# Tuning an antibody Fv against a GNAT family acetyltransferase

The most distinctive residue of this site was a helical tryptophan, part of a cluster of aromatic and aliphatic side chains near a stretch rich in acids and lysines. The target was a GNAT family acetyltransferase from Eubacteriales, and the binder was an antibody Fv. All structures and outcomes here were computed, not measured.

Target sequence: MTAEHTIRKMKAEDLDVVMEIWLDTNMRAHNFISQSYWEDNVQSVRDMISKAEVYVWEEDIGGAIRGFIGLCGNDVGGIFVSSTAQSAGIGSALMAHVKKIRQSLTLTVYEKNKRAVRFYEHERFRIKSETVDENTKEKEFIMVWKAQGQTD

Starting Fv: VH: QVQLVQSGAEVKKPGASVKVSCKASGYTSTDYILNWMRQAPGQGLEWMGWIFTKDGQTTYADKFQGRVTFTLDTSISTAYMELSRLRSDDTAVYYCARMEKDEDTGKKTMIWGQGTLVTVSS VL: DVVMTQSPLSLPVTLGQPASISCRSSQSLRRGFLPRGLHWYLQKPGQSPQLLIYEVSYRASGVPDRFSGSGSGTDFTLKISRVEAEDVGVYYCMQNLEVPYTFGQGTKLEIK

A model of the two together, with the target as the first chain:
Amino acid sequence: MTAEHTIRKMKAEDLDVVMEIWLDTNMRAHNFISQSYWEDNVQSVRDMISKAEVYVWEEDIGGAIRGFIGLCGNDVGGIFVSSTAQSAGIGSALMAHVKKIRQSLTLTVYEKNKRAVRFYEHERFRIKSETVDENTKEKEFIMVWKAQGQTD
Amino acid sequence: QVQLVQSGAEVKKPGASVKVSCKASGYTSTDYILNWMRQAPGQGLEWMGWIFTKDGQTTYADKFQGRVTFTLDTSISTAYMELSRLRSDDTAVYYCARMEKDEDTGKKTMIWGQGTLVTVSS
Amino acid sequence: DVVMTQSPLSLPVTLGQPASISCRSSQSLRRGFLPRGLHWYLQKPGQSPQLLIYEVSYRASGVPDRFSGSGSGTDFTLKISRVEAEDVGVYYCMQNLEVPYTFGQGTKLEIK
């Protein structure tokens, strides 16, 4: 577990670093999809992230941002951890943060991204359904999480 | 290239069923999503559902659930849409369509069948 | 269901002038943070629909570069930089992220 960190809402000045993490992690995690797919979409994603509910994981010493999680309502846009800080616990800490502020979460993840699927299962998401991304022709899981003891 | 050829126009009475065929010809991949849409006269487009040819998985719009069935006969490269308990407001042109990658440009394209008019009248 | 709302529904345009069609979705259209699942179709008189723009901003094969798409979240736009006579028809936006897939009402583009 990384010892000293703060999870906080993203600031406008964080956006460049957040976008670097987004691009790098997607290209590394999705080698079954062309690199140009991700690069071509950087500006559109930047526009969406700038308007989204985003929390960053920031080192207390030095202030480096090593990961982030983004939400649109109850949907997780994703959890992204810098390749230079791929230590256990950053993803789980980000997820724990959003679980405190939501009663349920949903997300979509490629079946071939087995590492992400295992992470979400460990975080007590369950597979709700399967679909196909028509753009990439890759199968995806739709996964859900619900808080224990949720109200009627 | 790939073409989708649909069966001819049909006239049906209320309460009947119709089965529209969609035959793929030319070179085609074996794994694709085939969508079914319809368009009532003078109206917009309405998605009915799809079938994934890789494993036969189907998805139907709730409006048609229980009345529509998609099937495949892979031996003749043909898909079918069957709509039962027809009503006059099912009068429409029915389309099959699939997304393809244009191998010359690498861009996506959409291959549509020519449409099948189904008229439901008493 | 995701409701797709187009405006305007009727669009008379002078030849050579630009045209713009708006499409609003009742839910954010994205895959992760990628603005995805929003497509534009043109149906010319008497024809099957044809794909113009897929995944918000990519032109389909054979589509002239005077057509462009943009947007994110719930607000999307199709632009035609210079309208030509062959552009007459009904334009539909469509989402394919959530079942059932849904179309906008259509925008009829006419030359005035």
């Amino acid at each position: 577990m990384t010892a000293e960190h703060t999870i906080r809402k993203m600031k406008a000045e964080d956006l460049d670093v957040v976008m670097e993490i987004w691009l790098d992690t997607n290209m590394r995690a999705h080698n079954f999809i062309s690199q140009s797919y991700w690069e071509d979409n950087v500006q559109s994603v930047r526009d969406m992230i700038s308007k989204a509910e985003v929390y960053v994981w920031e080192e207390d010493i030095g202030g480096a941002i090593r990961g982030f999680i983004g939400l649109c309502g109850n949907d997780v846009g994703g959890i992204f951890v810098s390749s230079t800080a791929q230590s256990a616990g950053i993803g789980s800490a980000l997820m724990a943060h959003v679980k405190k502020i939501r009663q349920s979460l949903t997300l979509t993840v490629y079946e071939k991204n087995k590492r992400a699927v295992r992470f979400y299962e460990h975080e007590r998401f369950r597979i709700k359904s399967e679909t196909v991304d028509e753009n990439t022709k890759e199968k995806e899981f739709i996964m859900v999480w619900k808080a224990q003891g949720q109200t009627d | 290239q790939v073409q989708l050829v649909q069966s001819g126009a049909e006239v049906k009475k209320p309460g009947a069923s119709v089965k529209v065929s969609c035959k793929a010809s030319g070179y085609t991949s074996t794994d694709y999503i085939l969508n079914w849409m319809r368009q009532a006269p003078g109206q917009g487009l309405e998605w009915m559902g799809w079938i994934f040819t890789k494993d036969g998985q189907t998805t139907y719009a709730d409006k048609f659930q229980g009345r529509v069935t998609f099937t495949l006969d892979t031996s003749i490269s043909t898909a079918y849409m069957e709509l039962s308990r027809l009503r006059s407001d099912d009068t429409a042109v029915y389309y099959c369509a699939r997304m393809e990658k244009d191998e010359d440009t690498g861009k996506k394209t959409m291959i549509w069948g020519q449409g099948t008019l189904v008229t439901v009248s008493s | 269901d995701v409701v797709m709302t187009q405006s305007p529904l009727s669009l008379p345009v002078t030849l050579g002038q630009p045209a713009s069609i708006s499409c609003r979705s009742s839910q954010s259209l994205r895959r992760g943070f990628l603005p995805r699942g929003l497509h534009w179709y043109l149906q010319k008189p008497g024809q099957s629909p044809q794909l113009l723009i897929y995944e918000v901003s990519y032109r389909a094969s054979g589509v002239p570069d005077r057509f462009s798409g943009s947007g994110s979240g719930t607000d999307f736009t199709l632009k035609i930089s210079r309208v030509e006579a062959e552009d007459v028809g009904v334009y539909y936006c469509m989402q394919n992220l959530e079942v059932p897939y849904t179309f906008g009402q259509g925008t009829k583009l006419e030359i005035k």

H: and L: mark the binder's heavy and light chains, and residues without a prefix belong to the target. Numbering runs sequentially along each chain, not by an antibody scheme.

In the starting model, L:F33 and L:L34 of CDR-L1 lay against the hydrophobic cluster, around Y37, V45, I49 and F80. The heavy chain met the strands and loop running from V132 to K139.

## Step 1: H:Q57M

There was reason to expect that H:Q57M made binding much stronger. The glutamine in CDR-H2 had only grazed E130, whereas methionine settled against both E130 and T131 on a target strand. Elsewhere, L:R36 gained a salt bridge to D133.

Even polar residues have carbon surfaces, and a flexible, nonpolar side chain probably covered these better than an amide did. The change was carried forward.

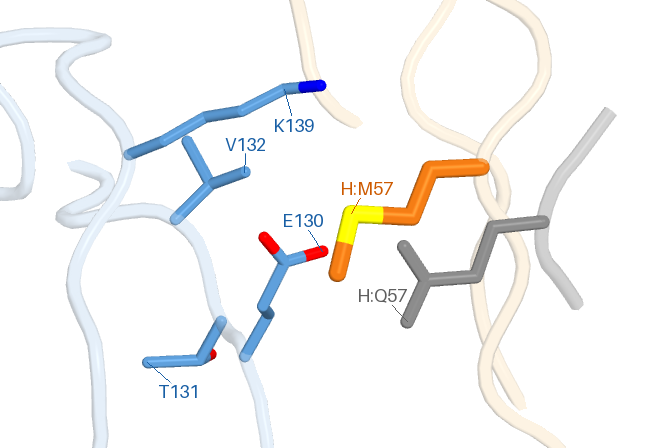
H:Q57M near E130, T131, V132 and K139, with the old side chain gray, the new one orange and target residues blue. In every panel, a dashed line is a polar contact in that particular model; only those that persist from model to model count as bonds in the text.

## Step 2: H:M110K and L:Y58K

H:M110K with L:Y58K was likely beneficial for binding, relative to the best design so far. In CDR-H3, H:M110 had no consistent partner, but the lysine formed a salt bridge with E134. In CDR-L2, L:Y58K traded a hydrogen bond to S44 for one to N41. The backbone of H:D31 also gained a hydrogen bond to K137, while L:L34 lost contact with V45.

The new charge pair was an appealing explanation, but neither change was tested alone. Both were kept.

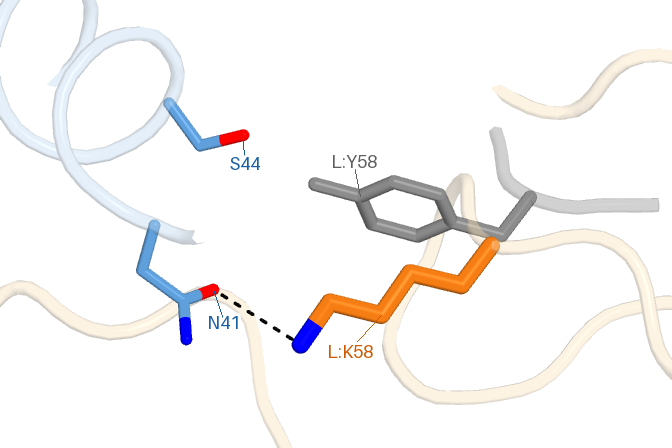
L:Y58K beside target residues N41 and S44.

## Step 3: H:K54E

Here H:K54E raised predicted binding. The original CDR-H2 lysine sat close to K112, putting like charges together, and the glutamate made no lasting contact at all. Nearby, H:M57 reached K139 and H:F52 left V132.

The benefit plausibly came from relieving repulsion, which can help without any new bond at the changed position. The glutamate stayed.

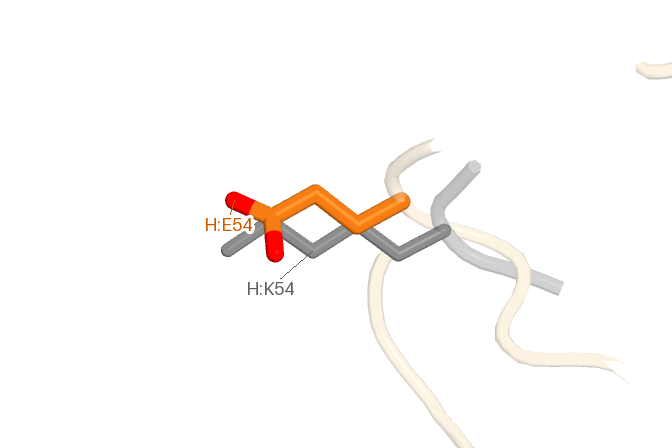
H:K54E, with no target residue near enough to be drawn.

## Step 4: L:G32I

In summary, L:G32I was a large predicted setback. The glycine in CDR-L1 had hydrogen-bonded through its backbone to D75. Isoleucine instead made backbone hydrogen bonds with W22 and G77 and leaned on F80 and Y110. Among other shifts, L:F33 lost C72 and H:M57 lost K139.

The new contacts looked attractive and did not explain the result. Glycine permits backbone shapes that branched residues resist, so the loop may have been forced into a poorer arrangement. Glycine was retained.

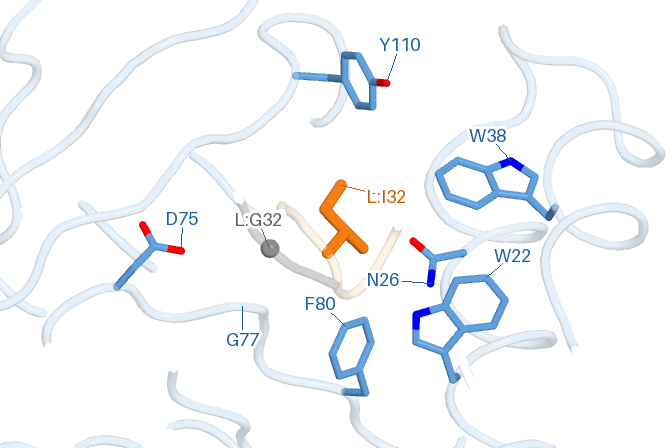
L:G32I among W22, D75, G77, F80 and Y110.

## Step 5: H:F52W and L:F33I

Predicted affinity with H:F52W and L:F33I showed a steep decline from the best design so far. The CDR-H2 tryptophan spread beyond K139 onto V132, K137 and E138, while H:M57 lost E130. In CDR-L1, isoleucine kept V45, I49 and G77 and added F80, but gave up A52, G70 and C72.

Either the lost ring in the hydrophobic cluster or crowding by the larger indole could have been responsible. Neither change was kept.

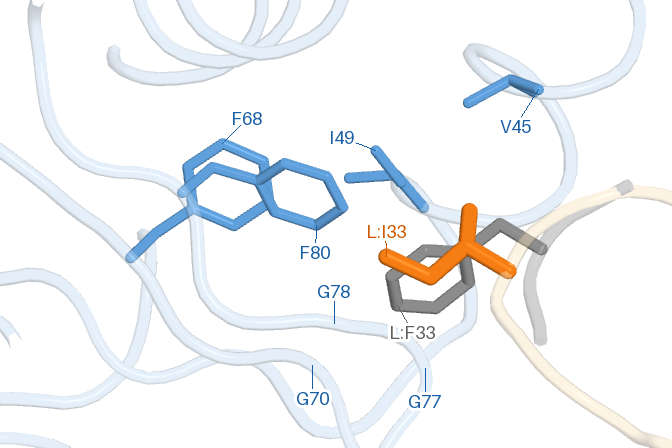
L:F33I with V45, I49, G70, G77 and F80.

## Step 6: L:F33V

Following L:F33V, modelled binding was reduced. Valine still touched V45 and G77 and picked up W22, but no longer reached I49, A52, G70 or C72.

This step isolated the position, and suggested that a short, branched side chain could not span the space between helix and strands as the phenyl ring did. Phenylalanine stayed.

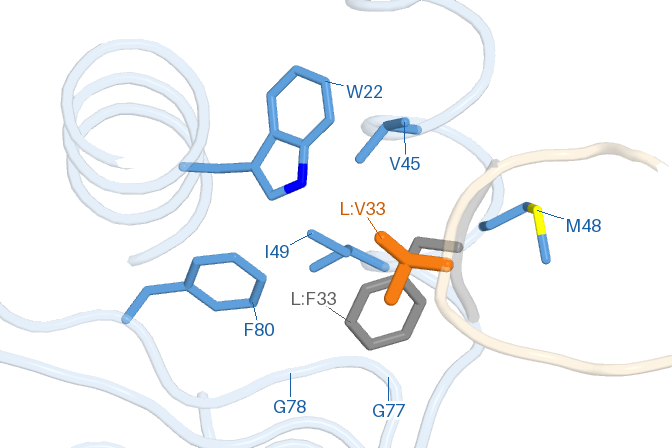
L:F33V with W22, V45, I49 and G77.

## Step 7: L:G32T and L:L34W

L:G32T together with L:L34W was expected to make binding weaker. Threonine lost the glycine's backbone hydrogen bond to D75 and only brushed M48, C72 and G77. Tryptophan kept the leucine's helical partners W22, Y37, W38 and N41, adding V45 and a hydrogen bond to Y37. Elsewhere, L:R31 gained a salt bridge to D75, but L:F33 lost C72 and L:E55 lost its hydrogen bond to N135.

A cost for replacing glycine would fit step 4, though the bulky tryptophan may have contributed. Both changes were dropped.

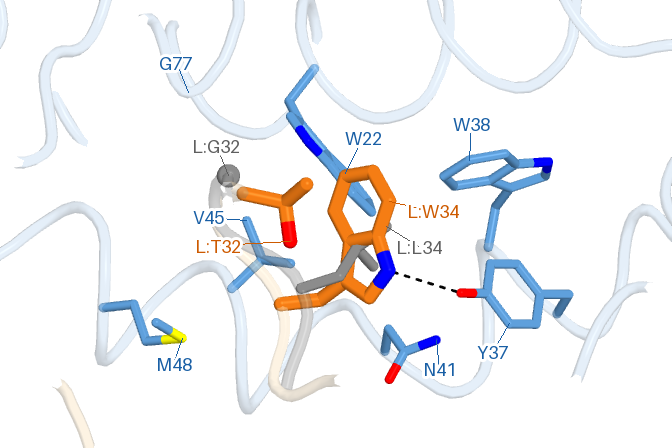
L:L34W and L:G32T with W22, Y37, W38, N41, M48 and G77.

## Step 8: H:D55W

H:D55W was likely detrimental to binding, compared with the best design so far. The CDR-H2 aspartate had formed a salt bridge with K139. Tryptophan merely rested against that lysine, and H:F52 regained V132.

The added nonpolar contact apparently did not repay the lost charge pair, so aspartate was retained.

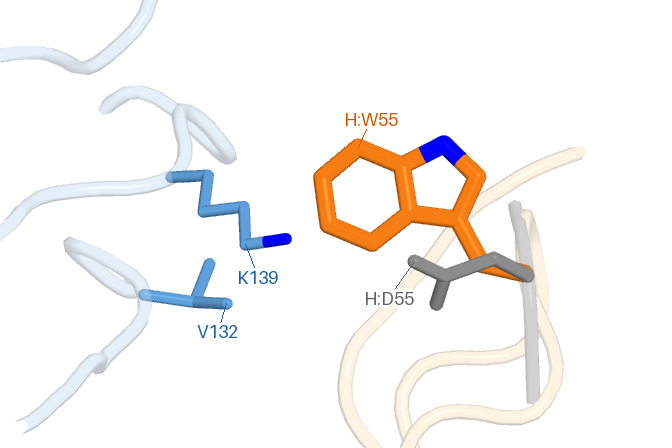
H:D55W beside V132 and K139.

## Step 9: H:D31K and H:F52Y

Here H:D31K and H:F52Y together raised computed binding. In CDR-H1, the aspartate had hardly met K137. Lysine lay along it and formed a salt bridge with E138, despite approaching the like charge of K112. Tyrosine preserved the ring contact with K139 and added a hydrogen bond to the K137 backbone, presumably through its hydroxyl.

Each change added a plausible polar interaction, so the credit could not be divided. Both were carried forward.

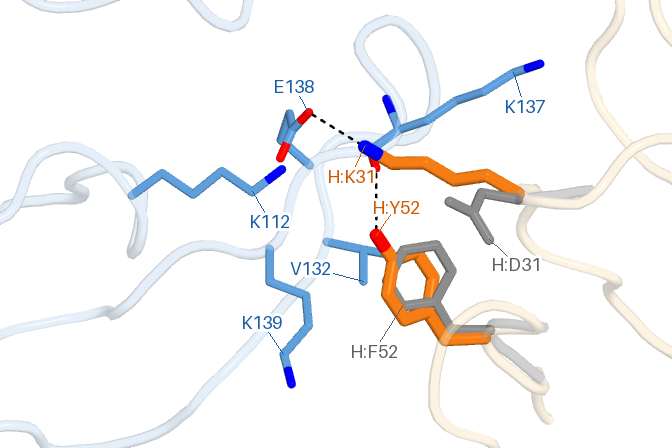
H:F52Y and H:D31K with K112, K137, E138 and K139.

## Step 10: H:Y52E and H:M99N

The prediction for H:Y52E with H:M99N amounted to a major setback. Glutamate lost the tyrosine's hold on K137 and K139, and asparagine in CDR-H3 lost the methionine's contact with E134. Neither found a stable partner. The losses spread, as H:K31 came off K137, H:M57 left E130, and H:K108 lost its bond to the N135 backbone.

Shorter polar side chains seemed unable to replace these surfaces, even with lysines available to the glutamate. The pair was discarded with the share of each unresolved.

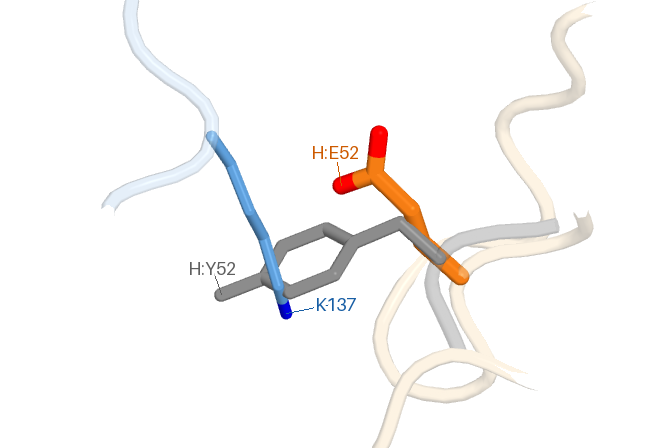
H:Y52E near K137, with the previous binder overlaid on the new pose.

## Step 11: L:F33Y

Expected affinity with L:F33Y declined from the best design so far. Tyrosine kept V45, I49, G70 and G77, added M48 and A52, and hydrogen-bonded to the backbone of target residue L71. It lost C72 and F80.

Burying a hydroxyl means stripping away its water, and the new bond may not have covered that cost or the altered fit of the ring. Phenylalanine again stayed.

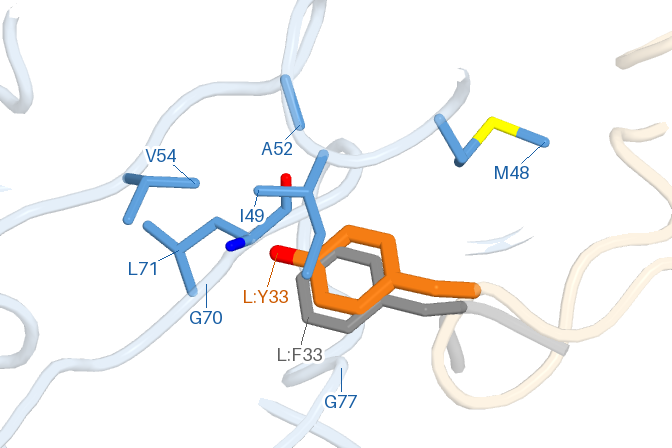
L:F33Y among target residues M48, I49, A52, G70, L71 and G77.

## Step 12: H:D55N and L:L34F

Following H:D55N and L:L34F, predicted binding was sharply reduced. Neutral asparagine lost the salt bridge and only skimmed K139. Phenylalanine kept the leucine's partners and added V45, while L:R36 no longer nestled against D133.

The missing charge echoed step 8, and the larger ring echoed step 7, so either or both could have mattered. Neither was adopted.

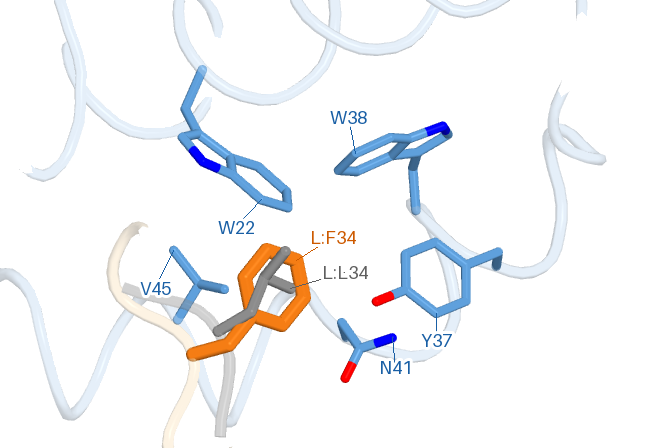
L:L34F with W22, Y37, W38, N41 and V45.

## Step 13: H:K31R and L:N96S

There was reason to expect that H:K31R with L:N96S made binding neither stronger nor weaker. Arginine reproduced the lysine's contacts, including the E138 salt bridge and the closeness to K112, and added a hydrogen bond to the K137 backbone. In CDR-L3, serine lost a marginal contact with E134, while the H:M99 backbone gained a hydrogen bond to that residue.

The unchanged charges may explain the tie, though opposing effects could have cancelled. The changes were not kept.

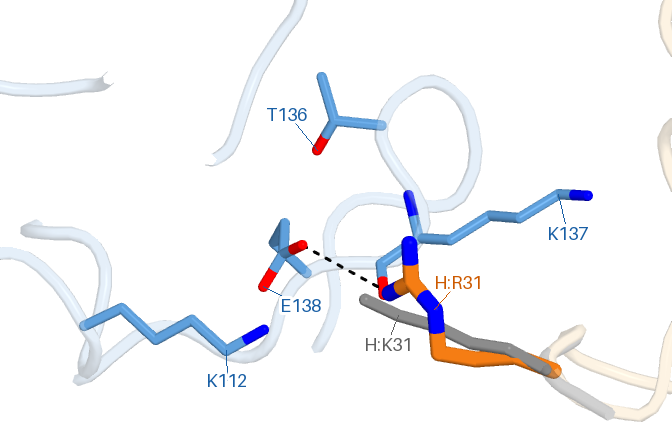
H:K31R near K112, T136, K137 and E138.

## Step 14: H:I33L

H:I33L was likely neutral for binding, relative to the best design so far. Leucine in CDR-H1 still covered V132 and E134 but no longer touched K137.

The two isomers seemed to offer similarly useful nonpolar surface. Isoleucine remained.

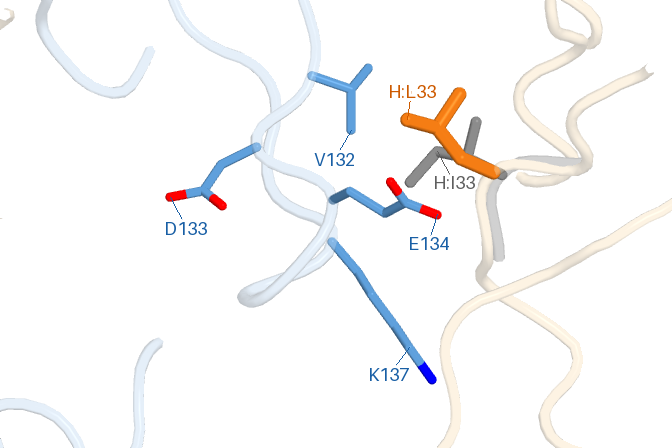
H:I33L with V132, D133, E134 and K137.

## Step 15: L:R36K

Here L:R36K kept modelled binding about steady. Lysine in CDR-L1 preserved the salt bridges to D133 and E140, losing only the arginine's snug fit against D133.

Positive charge probably mattered more than the shape of the group carrying it. Arginine remained.

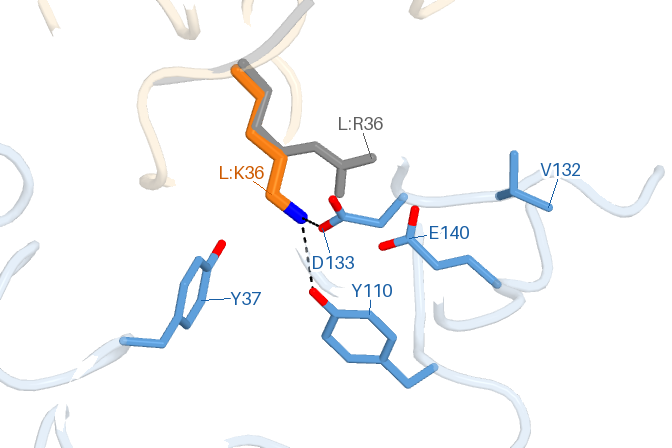
L:R36K near Y37, Y110, D133 and E140.

## The best design

The best design overall came from step 9 and was predicted to bind far better than the start. It carried H:D31K, H:F52Y, H:K54E, H:Q57M, H:M110K and L:Y58K, and its interface was modelled with confidence.

Final Fv: VH: QVQLVQSGAEVKKPGASVKVSCKASGYTSTKYILNWMRQAPGQGLEWMGWIYTEDGMTTYADKFQGRVTFTLDTSISTAYMELSRLRSDDTAVYYCARMEKDEDTGKKTKIWGQGTLVTVSS VL: DVVMTQSPLSLPVTLGQPASISCRSSQSLRRGFLPRGLHWYLQKPGQSPQLLIYEVSKRASGVPDRFSGSGSGTDFTLKISRVEAEDVGVYYCMQNLEVPYTFGQGTKLEIK

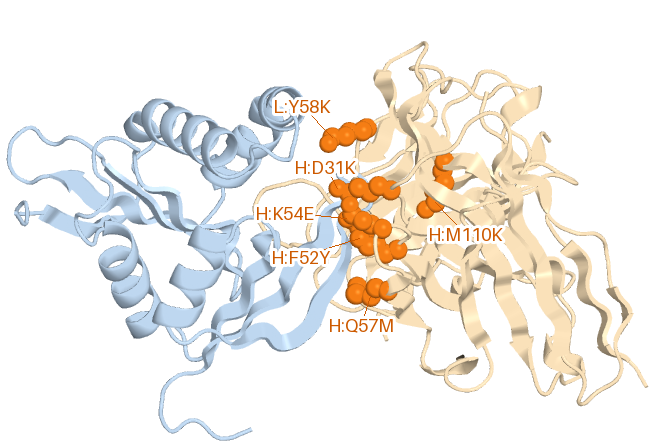
The whole final complex, with the target pale blue, the binder pale orange and side chains that differ from the start as orange spheres.

## What this target wants from a binder

At the hydrophobic cluster, the predictions favored a CDR-L1 with L:G32, L:F33 and L:L34. Phenylalanine beat both the smaller valine and the more polar tyrosine. The case for leucine was less direct, since its aromatic replacements were only tried alongside other changes.

Along the charged stretch, they favored complementary partners: an acid at H:55 for K139, and arginine or lysine at L:36 for D133 and E140. Methionine suited H:57, and either isoleucine or leucine served at H:33. Paired changes also supported a base at H:31 for E138, tyrosine at H:52 for K137 and K139, lysine at H:110 for E134, and lysine at L:58 for N41.

The predictions argued against lysine at H:54 near K112, branched residues at L:32, removing the charge at H:55, and making H:52 and H:99 short and polar together. Extra contacts alone were a poor guide, since several bulkier variants touched more of the target and were still predicted to bind worse.